Redesigning an antibody Fv against an Acinetobacter DUF551 protein

The starting design is an antibody Fv that sits on a largely loop-built surface of its target, a DUF551 domain-containing protein from Acinetobacter.

Target sequence: MSEWISVKDQLPDDGEKVLVFILDTIACAEKDKVFGFIDVLTGEALRSDLITHWRPQVEPPKPKNLIDSFIADGGFDKAINEVK

Starting design: VH: QVQLQQSDAELVKPGASVKISCKASGYTFTNHNIHWAKQKPEQGLEWIGYINPRNGQTKYNEKFKGKATLTADKSSSTAYMQLNSLTSEDSAVYFCKRFPEDHWGQGTTLTVSS VL: DIQMTQSPASLSVSVGETVTITCRASENVYNDLAWYQQKQGKSPQLLVYAASNLADGVPSRFSGSGSGTQYSLKINSLQSEDFGSYYCQHFVSLPWTFGGGTRLEIK

The predicted pose of the binder on its target:
């Protein structure tokens, strides 16, 4: 079974952030009761007639910690001063 | 609770500029575009444009390009509309609105008079 | 730009009557149309979205209909609190133009 869900079969809950398949590409959108799917980056409503499928949003990457950043800057002394 | 609080009414002379503010609260300011509309007394509404507070992107009704400039300040959660080279035709009530939900500011009355 | 022609511009009616307000678009708006109510001195409030869906809290005496270029807002059994102005707006393409408005006055 495909992890993509047809908009004809089911819609996400209002307020849910999802990935949508639109014009042979993928966009991140938020489901809105009134306007359908809102592009997360532009804040604009996507044309609902161009969206065929959606799926749950993927987990974002983990943030780097401060010690990794200060080691990349080349400083044992800096890493010690920034350890919290 | 979502709230958009606009700045107070303005009385200004022709040729001046004015900056109307729209302070947002009750939600994450950068997650929603802010739209602006003009309503002349006893007349209908005109859509002016919007700003995306996340990245500063704007889109304008062609009628208001050069007249209106939309900005946003993330640190104060405030959107602004500047109106330039004011004439009596700019006298109106101006509204900000959060998109997509139906949350409007209370309106700011601008009177341009000599 | 898509022009929205709203009629009538004003209407004087009695409580209990039925009112129909129309918007004609200069081109297809594909049901991407909303109706707003505005009380004097207040900001607009959404009544109908996507041509026919009532917004939360809107009384069932309001209904929207239409398709293509022709849309209507109907108010059955008018109440005194329905006094005010009504506007349509499309959301198909920028600019998102409004209709010219309808002022509804209660006799």
């Amino acid at each position: 079974m495909s992890e993509w869900i047809s908009v004809k079969d089911q819609l996400p809950d209002d307020g849910e952030k999802v990935l949508v398949f639109i014009l042979d590409t993928i966009a991140c959108a938020e489901k809105d009761k009134v306007f359908g799917f809102i592009d997360v980056l532009t804040g604009e409503a996507l044309r609902s007639d161009l969206i065929t499928h959606w799926r749950p949003q993927v987990e974002p990457p983990k943030p780097k910690n401060l010690i990794d950043s200060f080691i990349a800057d080349g400083g044992f002394d800096k890493a010690i001063n920034e350890v919290k | 609770q979502v709230q958009l609080q606009q700045s107070d009414a303005e009385l200004v002379k022709p040729g001046a500029s004015v900056k109307i503010s729209c302070k947002a609260s009750g939600y994450t300011f950068t997650n929603h575009n802010i739209h602006w509309a003009k309503q002349k007394p006893e007349q209908g509404l005109e859509w002016i444009g919007y700003i995306n507070p996340r990245n500063g992107q704007t889109k304008y009704n062609e009628k208001f390009k050069g007249k209106a400039t939309l900005t946003a300040d993330k640190s104060s959660s405030t959107a602004y509309m500047q109106l330039n080279s004011l004439t009596s035709e700019d006298s109106a009530v101006y509204f900000c609105k959060r998109f997509p939900e139906d949350h409007w500011g209370q309106g700011t009355t601008l009177t341009v008079s000599s | 730009d898509i022009q929205m022609t709203q009629s009538p511009a004003s209407l004087s009616v009695s409580v209990g009557e039925t009112v129909t307000i129309t918007c004609r678009a200069s081109e297809n708006v594909y049901n991407d149309l909303a109706w707003y109510q505005q009380k004097q001195g207040k900001s607009p409030q959404l009544l109908v979205y996507a041509a026919s869906n009532l917004a939360d809290g809107v009384p069932s005496r309001f209904s929207g209909s239409g398709s293509g270029t022709q849309y209507s807002l109907k108010i059955n059994s008018l109440q005194s609190e329905d006094f005010g102005s009504y506007y349509c707006q499309h959301f198909v393409s920028l600019p998102w133009t409004f209709g010219g408005g309808t002022r509804l006055e209660i006799k």

Numbering runs sequentially along each chain. Heavy-chain Phe99 and Pro100 lie against target Phe35 and Ile38, and light-chain Phe91 also meets Phe35. Heavy-chain Asn33 and Asn52 hydrogen-bond to the target backbone along Leu41 to Gly43, while heavy-chain Tyr50 and Lys59 hold target Glu44. Light-chain Asp56 pairs with target Lys33, and heavy-chain Glu101 lies near the like-charged target Asp32.

All structures and outcomes here come from computer modelling, and none has been tested in the laboratory. Each round modifies the template, meaning the best design so far.

Round 1. Heavy-chain Asp102Glu is expected to enhance affinity greatly. The aspartate has no steady contact with the target, whereas glutamate, one methylene longer, reaches target Phe35. The benefit plausibly comes from covering more of that ring, although heavy-chain Pro100 withdraws from it. Elsewhere, light-chain Tyr30 gains a hydrogen bond to target Arg47, and light-chain Asp32 bonds to the backbone of target Ser48. This variant becomes the template.

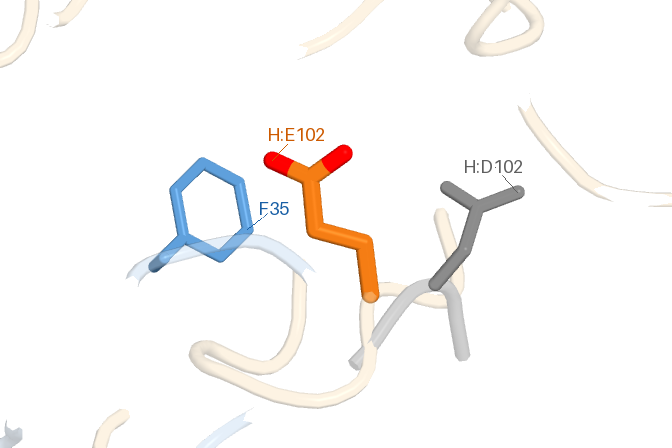
Heavy-chain Asp102Glu beside target Phe35, with the old side chain gray, the new one orange and the target blue. Each close-up shows one of several predicted models, with close polar atoms joined by dashes; a bond that most other predictions lack is treated as absent in the text.

Round 2. Heavy-chain Glu102Ala + light-chain Tyr30Asn is expected to reduce affinity sharply. Alanine lacks the reach that brings Glu102 to target Phe35, and asparagine lacks the ring that rests on target Arg47 and Asp49. No reliable binding arrangement emerges, and the effects of the replacements cannot be separated. The template stays.

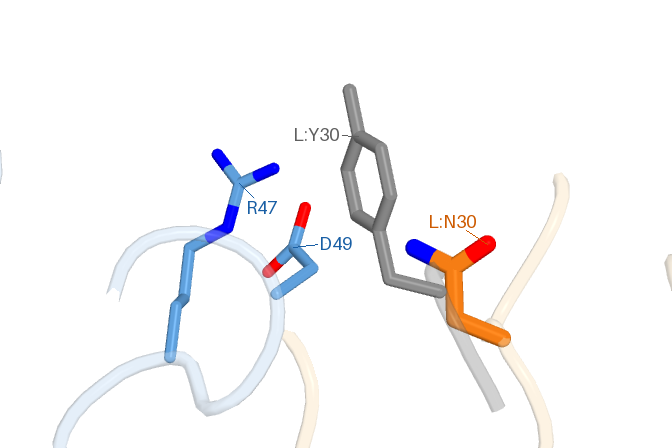
Light-chain Tyr30Asn with target Arg47 and Asp49.

Round 3. Together, heavy-chain Asn33Leu + light-chain Asp32Gln + light-chain Phe91Tyr are expected to enhance affinity. Leu33 trades hydrogen bonds to the target backbone for packing against target Gly43 and Glu44. Gln32 gives up bonds to target Ser48 but hydrogen-bonds to target Asp49, where the aspartate faced a like charge. Tyr91 keeps a ring against target Phe35. Relief of repulsion may contribute, though no replacement can be credited alone. All three enter the template.

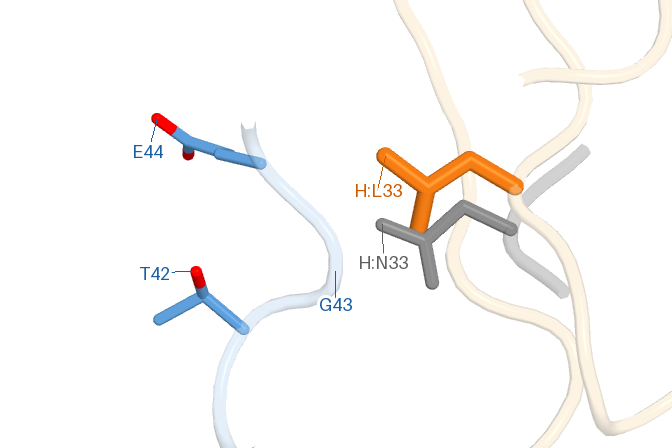
Heavy-chain Asn33Leu with target Thr42, Gly43 and Glu44.

Round 4. The single replacement heavy-chain Leu33Ser is expected to reduce affinity. Leucine lies against target Gly43 and Glu44, but serine only grazes Thr42 and Gly43, and heavy-chain Phe99 also loses touch with target Glu44. Serine is probably too short to fill the space beside a glycine, which offers no side chain of its own. Leu33 is retained.

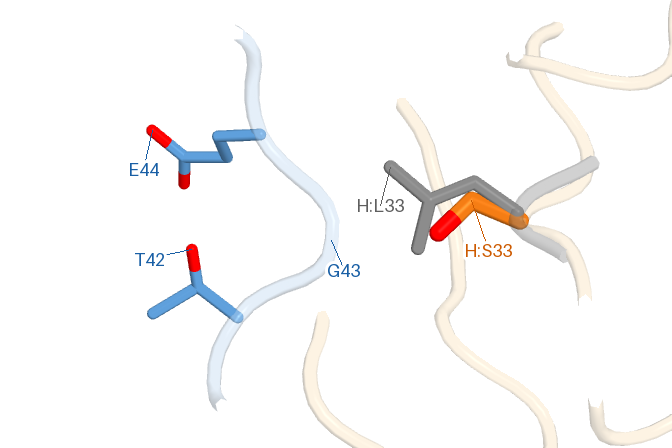
Heavy-chain Leu33Ser beside target Thr42, Gly43 and Glu44.

Round 5. With heavy-chain Phe99Tyr + light-chain Leu94Ile, a large reduction in affinity is expected. In the template, Phe99 nestles among target Phe35, Ile38, Glu44 and Ala45, while Leu94 just brushes target Glu44. A hydroxyl may be hard to accommodate in the ring's mostly nonpolar surroundings, but the variant cannot be placed with confidence, so its contacts offer no confirmation. Neither replacement is kept.

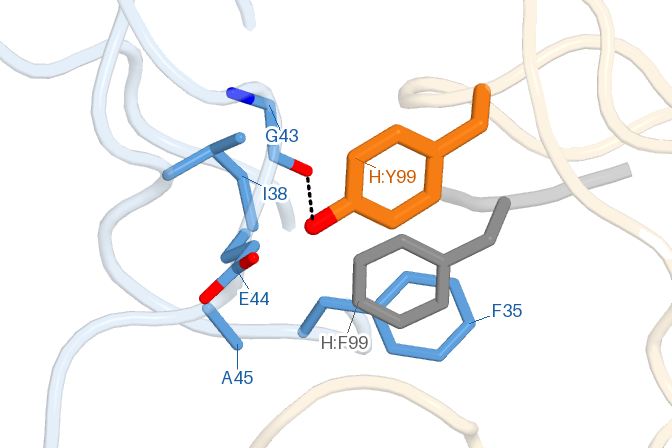
Heavy-chain Phe99Tyr among target Phe35, Ile38, Gly43, Glu44 and Ala45.

Round 6. Heavy-chain Leu33Met + heavy-chain Phe99Thr + light-chain Asp56Glu is expected to reduce affinity greatly. Met33 still meets target Gly43, and Glu56 preserves the salt bridge to target Lys33. Thr99, however, only skims target Phe35 and Gly43. The Fv shifts, and heavy-chain Tyr50 moves from target Glu44 to Thr42. Loss of the aromatic ring is a plausible cause, though it is not isolated. The template is unchanged.

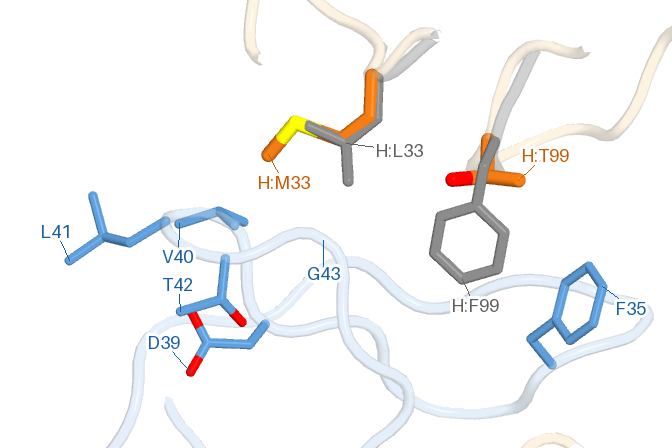
Heavy-chain Leu33Met + Phe99Thr near target Phe35 and Asp39 to Gly43, with the old binder laid onto the new pose.

Round 7. The light-chain pair Tyr91Ser + Leu94Ile is expected to reduce affinity steeply. Serine removes a ring that rests on target Phe35, while isoleucine moves the branch point of a side chain at the fringe of target Glu44. Uncovering Phe35 could be costly, but there is no dependable complex in which to check this. The pair is set aside.

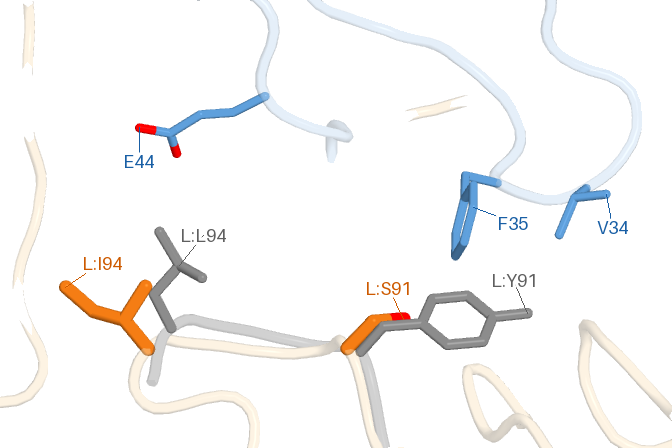
Light-chain Tyr91Ser + Leu94Ile, laid onto the template's pose, with target Val34, Phe35 and Glu44.

Round 8. For heavy-chain Pro100Leu + light-chain Tyr49Phe, the expectation is greatly reduced affinity. Pro100 sits against target Asp32 and Ile38, and the framework residue Tyr49 against target Lys33 and Val34. Leucine adds bulk and releases proline's constraint on the loop, while phenylalanine drops a hydroxyl. Either could matter, and the variant's position on the target is uncertain. The template stands.

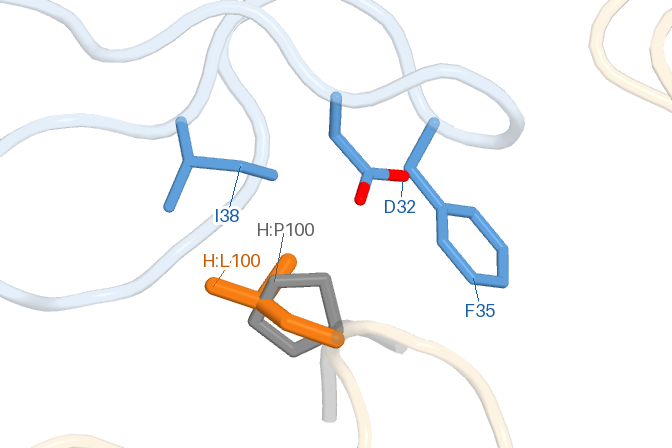
Heavy-chain Pro100Leu, laid onto the template's pose, with target Asp32, Phe35 and Ile38.

Round 9. On its own, light-chain Val92Trp is expected to reduce affinity severely. Valine fits against target Arg47, whereas the tryptophan variant finds no convincing placement. An indole can stack favorably on arginine, but only given room and a suitable angle, and this site probably cannot take the bulk. Val92 remains.

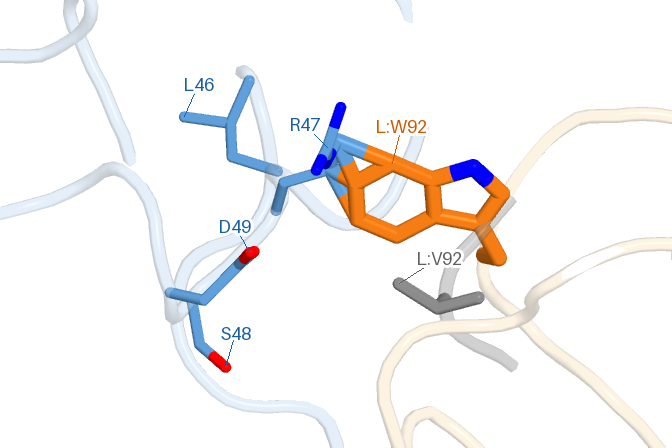
Light-chain Val92Trp beside target Leu46, Arg47, Ser48 and Asp49.

Round 10. Heavy-chain Glu101Lys + light-chain Tyr30Ala is expected to enhance affinity. Reversing the charge turns a likely repulsion from target Asp32 into salt bridges with target Asp14 and Asp32. Ala30 still touches target Asp49, and its backbone hydrogen-bonds to target Ser48. Nearby, light-chain Gln32 gains bonds to the backbone of target Leu46 and Ser48 and settles against Arg47. Charge matching and a closer light-chain fit may both help, and both replacements join the template.

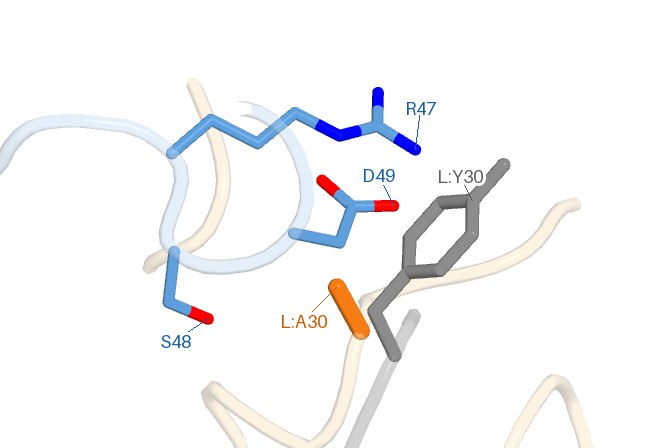
Light-chain Tyr30Ala with target Arg47, Ser48 and Asp49.

Round 11. A large reduction in affinity is expected from heavy-chain Tyr50Phe + heavy-chain Lys59Arg + light-chain Tyr91Val. Lacking the hydroxyl, Phe50 cannot hydrogen-bond to target Glu44 and lies on Thr42 and Gly43 instead. Arg59 keeps the salt bridge to target Glu44, and the smaller Val91 still reaches target Phe35. Heavy-chain Lys101 also loses its bridge to target Asp32, so the cost may be spread across the interface. None is adopted.

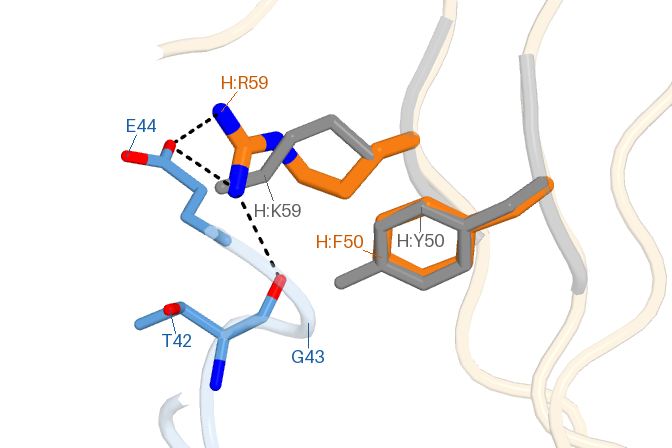
Heavy-chain Tyr50Phe + Lys59Arg near target Thr42, Gly43 and Glu44, with the old binder laid onto the new pose.

Round 12. Heavy-chain Leu33Asn + heavy-chain Lys101Arg + light-chain Ala30Tyr is expected to leave affinity about the same. Asn33 exchanges packing on target Gly43 for a bond to the backbone of Thr42, and Arg101 maintains the bridges to target Asp14 and Asp32. Tyr30 engages target Arg47, while the backbone bond to target Ser48 goes. These look like even trades, although opposing effects could be cancelling. The template is kept.

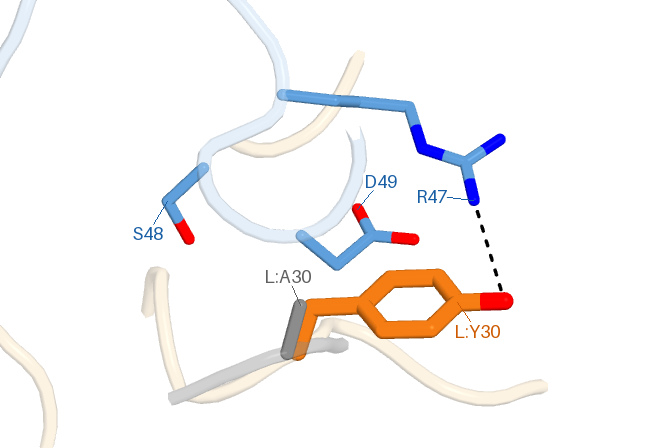
Light-chain Ala30Tyr beside target Arg47, Ser48 and Asp49.

Round 13. In combination, heavy-chain Phe99Val + heavy-chain Glu102Trp + light-chain Ala30Tyr are expected to reduce affinity greatly. Phe99 and Glu102 both border target Phe35, and one shrinks while the other grows much larger. No trustworthy complex results. Since Tyr30 is tolerated in round 12, suspicion falls on the heavy-chain replacements, without distinguishing between them. All three are discarded.

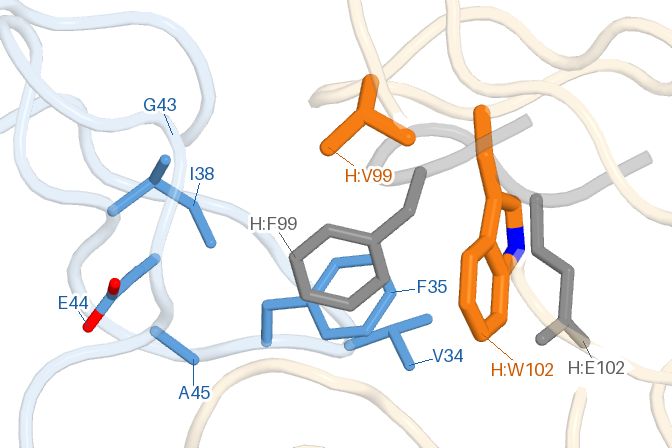
Heavy-chain Phe99Val + Glu102Trp with target Val34, Phe35, Ile38 and Gly43 to Ala45.

Round 14. Little change in affinity is expected from heavy-chain Lys101Arg alone. Lysine bridges to target Asp14 and Asp32, whereas arginine here pairs only with Asp14. A positive charge near this acidic patch seems to matter more than the exact pairing. The template keeps lysine.

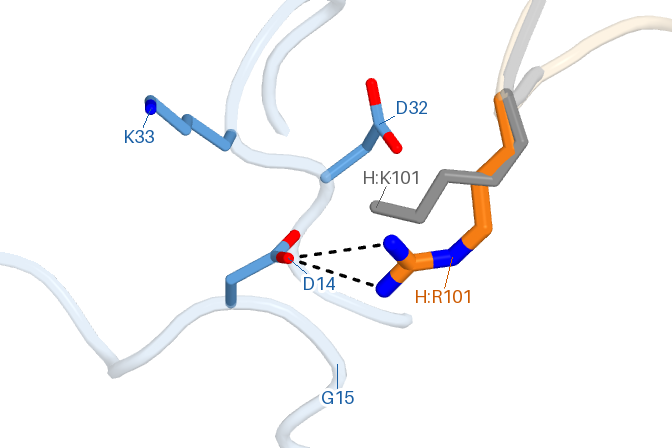
Heavy-chain Lys101Arg with target Asp14, Gly15, Asp32 and Lys33.

Round 15. Heavy-chain Tyr50Ala + light-chain Tyr91Met + light-chain Leu94Trp is expected to reduce affinity sharply. Alanine removes the ring and hydroxyl that hold target Glu44, tryptophan enlarges another neighbor of that glutamate, and methionine replaces a ring against target Phe35. The modelled arrangement is too uncertain to show which matters most. The template carries on unaltered.

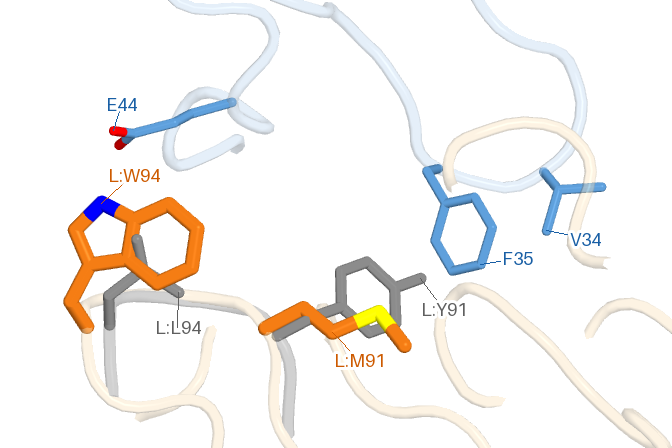
Light-chain Tyr91Met + Leu94Trp, laid onto the template's pose, with target Val34, Phe35 and Glu44.

Round 16. With heavy-chain Lys101Pro + light-chain Tyr49Pro, affinity is expected to be much reduced. Pro101 forfeits the salt bridges to target Asp14 and Asp32 and scarcely reaches the latter. Pro49 still meets target Val34, but heavy-chain Tyr50 slips from target Glu44 to Thr42. Both the lost charge and the backbone restrictions of proline may contribute. Neither replacement goes forward.

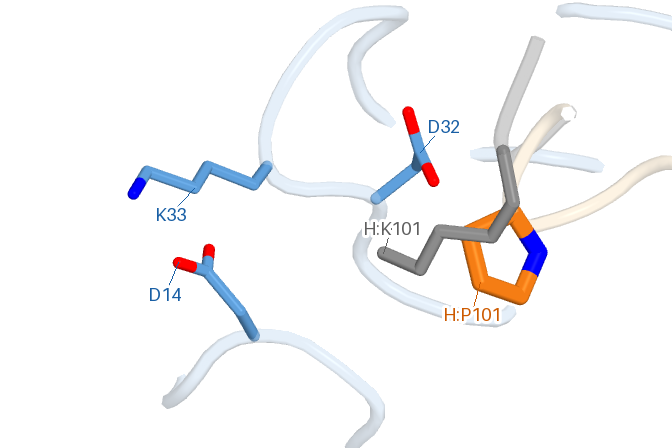
Heavy-chain Lys101Pro beside target Asp14, Asp32 and Lys33.

Round 17. Heavy-chain Leu33Tyr + light-chain Ala30Val is expected to reduce affinity greatly. Tyr33 actually adds contact, covering target Thr42 and Gly43 and bonding to the Gly43 backbone. Val30 stays against target Asp49 but loses the backbone bond to target Ser48, and heavy-chain Phe99 parts from target Ala45. The larger side chains may disturb the fit, but these modest contact changes do not explain so large an effect. The template holds.

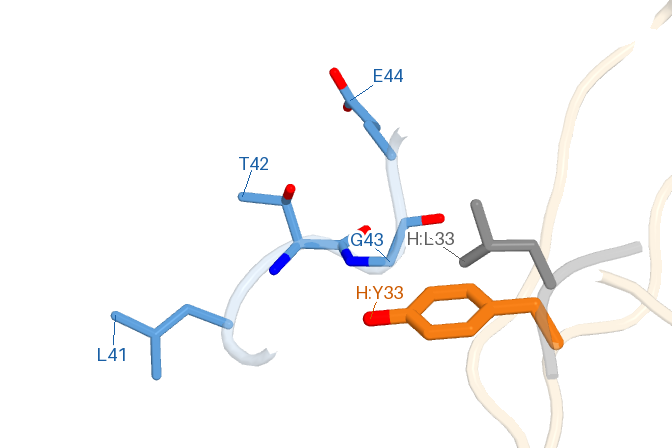
Heavy-chain Leu33Tyr with target Leu41, Thr42, Gly43 and Glu44.

Round 18. Made singly, heavy-chain Phe99Tyr is expected to reduce affinity severely. The ring remains on target Phe35 and Ile38 but leaves Ala45. Across the interface, light-chain Ala30 loses its bond to target Ser48, and light-chain Gln32 releases target Leu46 and Arg47. The added hydroxyl apparently alters how the whole Fv sits, and it could suffice to explain round 5. Phe99 is retained.

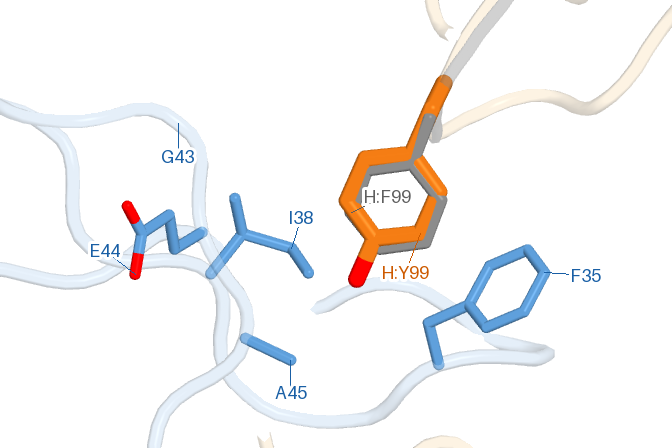
Heavy-chain Phe99Tyr beside target Phe35, Ile38, Gly43, Glu44 and Ala45.

The best design overall is the template from round 10, which carries heavy-chain Asn33Leu + Glu101Lys + Asp102Glu and light-chain Tyr30Ala + Asp32Gln + Phe91Tyr. Its interface is modelled with confidence, and these replacements together are expected to enhance affinity greatly over the start.

Final design: VH: QVQLQQSDAELVKPGASVKISCKASGYTFTNHLIHWAKQKPEQGLEWIGYINPRNGQTKYNEKFKGKATLTADKSSSTAYMQLNSLTSEDSAVYFCKRFPKEHWGQGTTLTVSS VL: DIQMTQSPASLSVSVGETVTITCRASENVANQLAWYQQKQGKSPQLLVYAASNLADGVPSRFSGSGSGTQYSLKINSLQSEDFGSYYCQHYVSLPWTFGGGTRLEIK

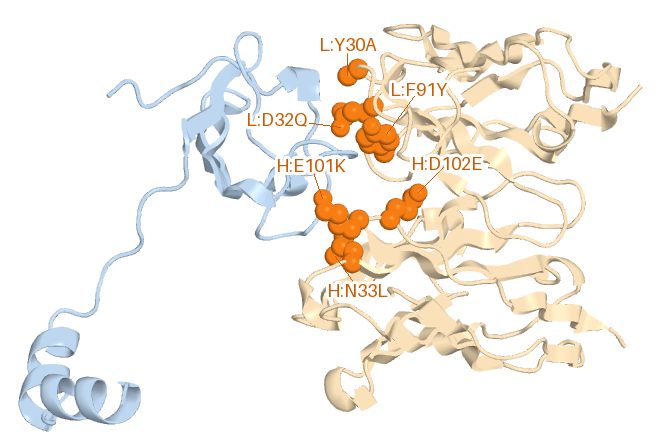
The whole final complex, with the target pale blue, the binder pale orange and the side chains that differ from the start as orange spheres.

The predictions favor a binder that fits closely around target Phe35 and Ile38. The clearest preferences are phenylalanine over tyrosine at heavy-chain position 99 and glutamate over the shorter aspartate at heavy-chain 102. Heavy-chain Pro100 and an aromatic ring at light-chain 91 complete this patch, though they are only ever replaced alongside other residues.

Around that patch, the favored designs complement the target's charges. They offer lysine or arginine at heavy-chain 101 to target Asp14 and Asp32, heavy-chain Tyr50 and Lys59 to target Glu44, and light-chain Asp56 to target Lys33. Neutral light-chain Gln32 supplies hydrogen bonds to the target loop leading up to Asp49. A medium-sized leucine or asparagine serves at heavy-chain 33, and either alanine or tyrosine at light-chain 30.

The predictions disfavor serine at heavy-chain 33, tryptophan in place of light-chain Val92, and even one added hydroxyl on heavy-chain Phe99. Less directly, the combined replacements argue against shrinking the rings around target Phe35, stripping the hydroxyl from heavy-chain Tyr50, introducing prolines at heavy-chain 101 and light-chain 49, and setting acidic side chains opposite the target's aspartates.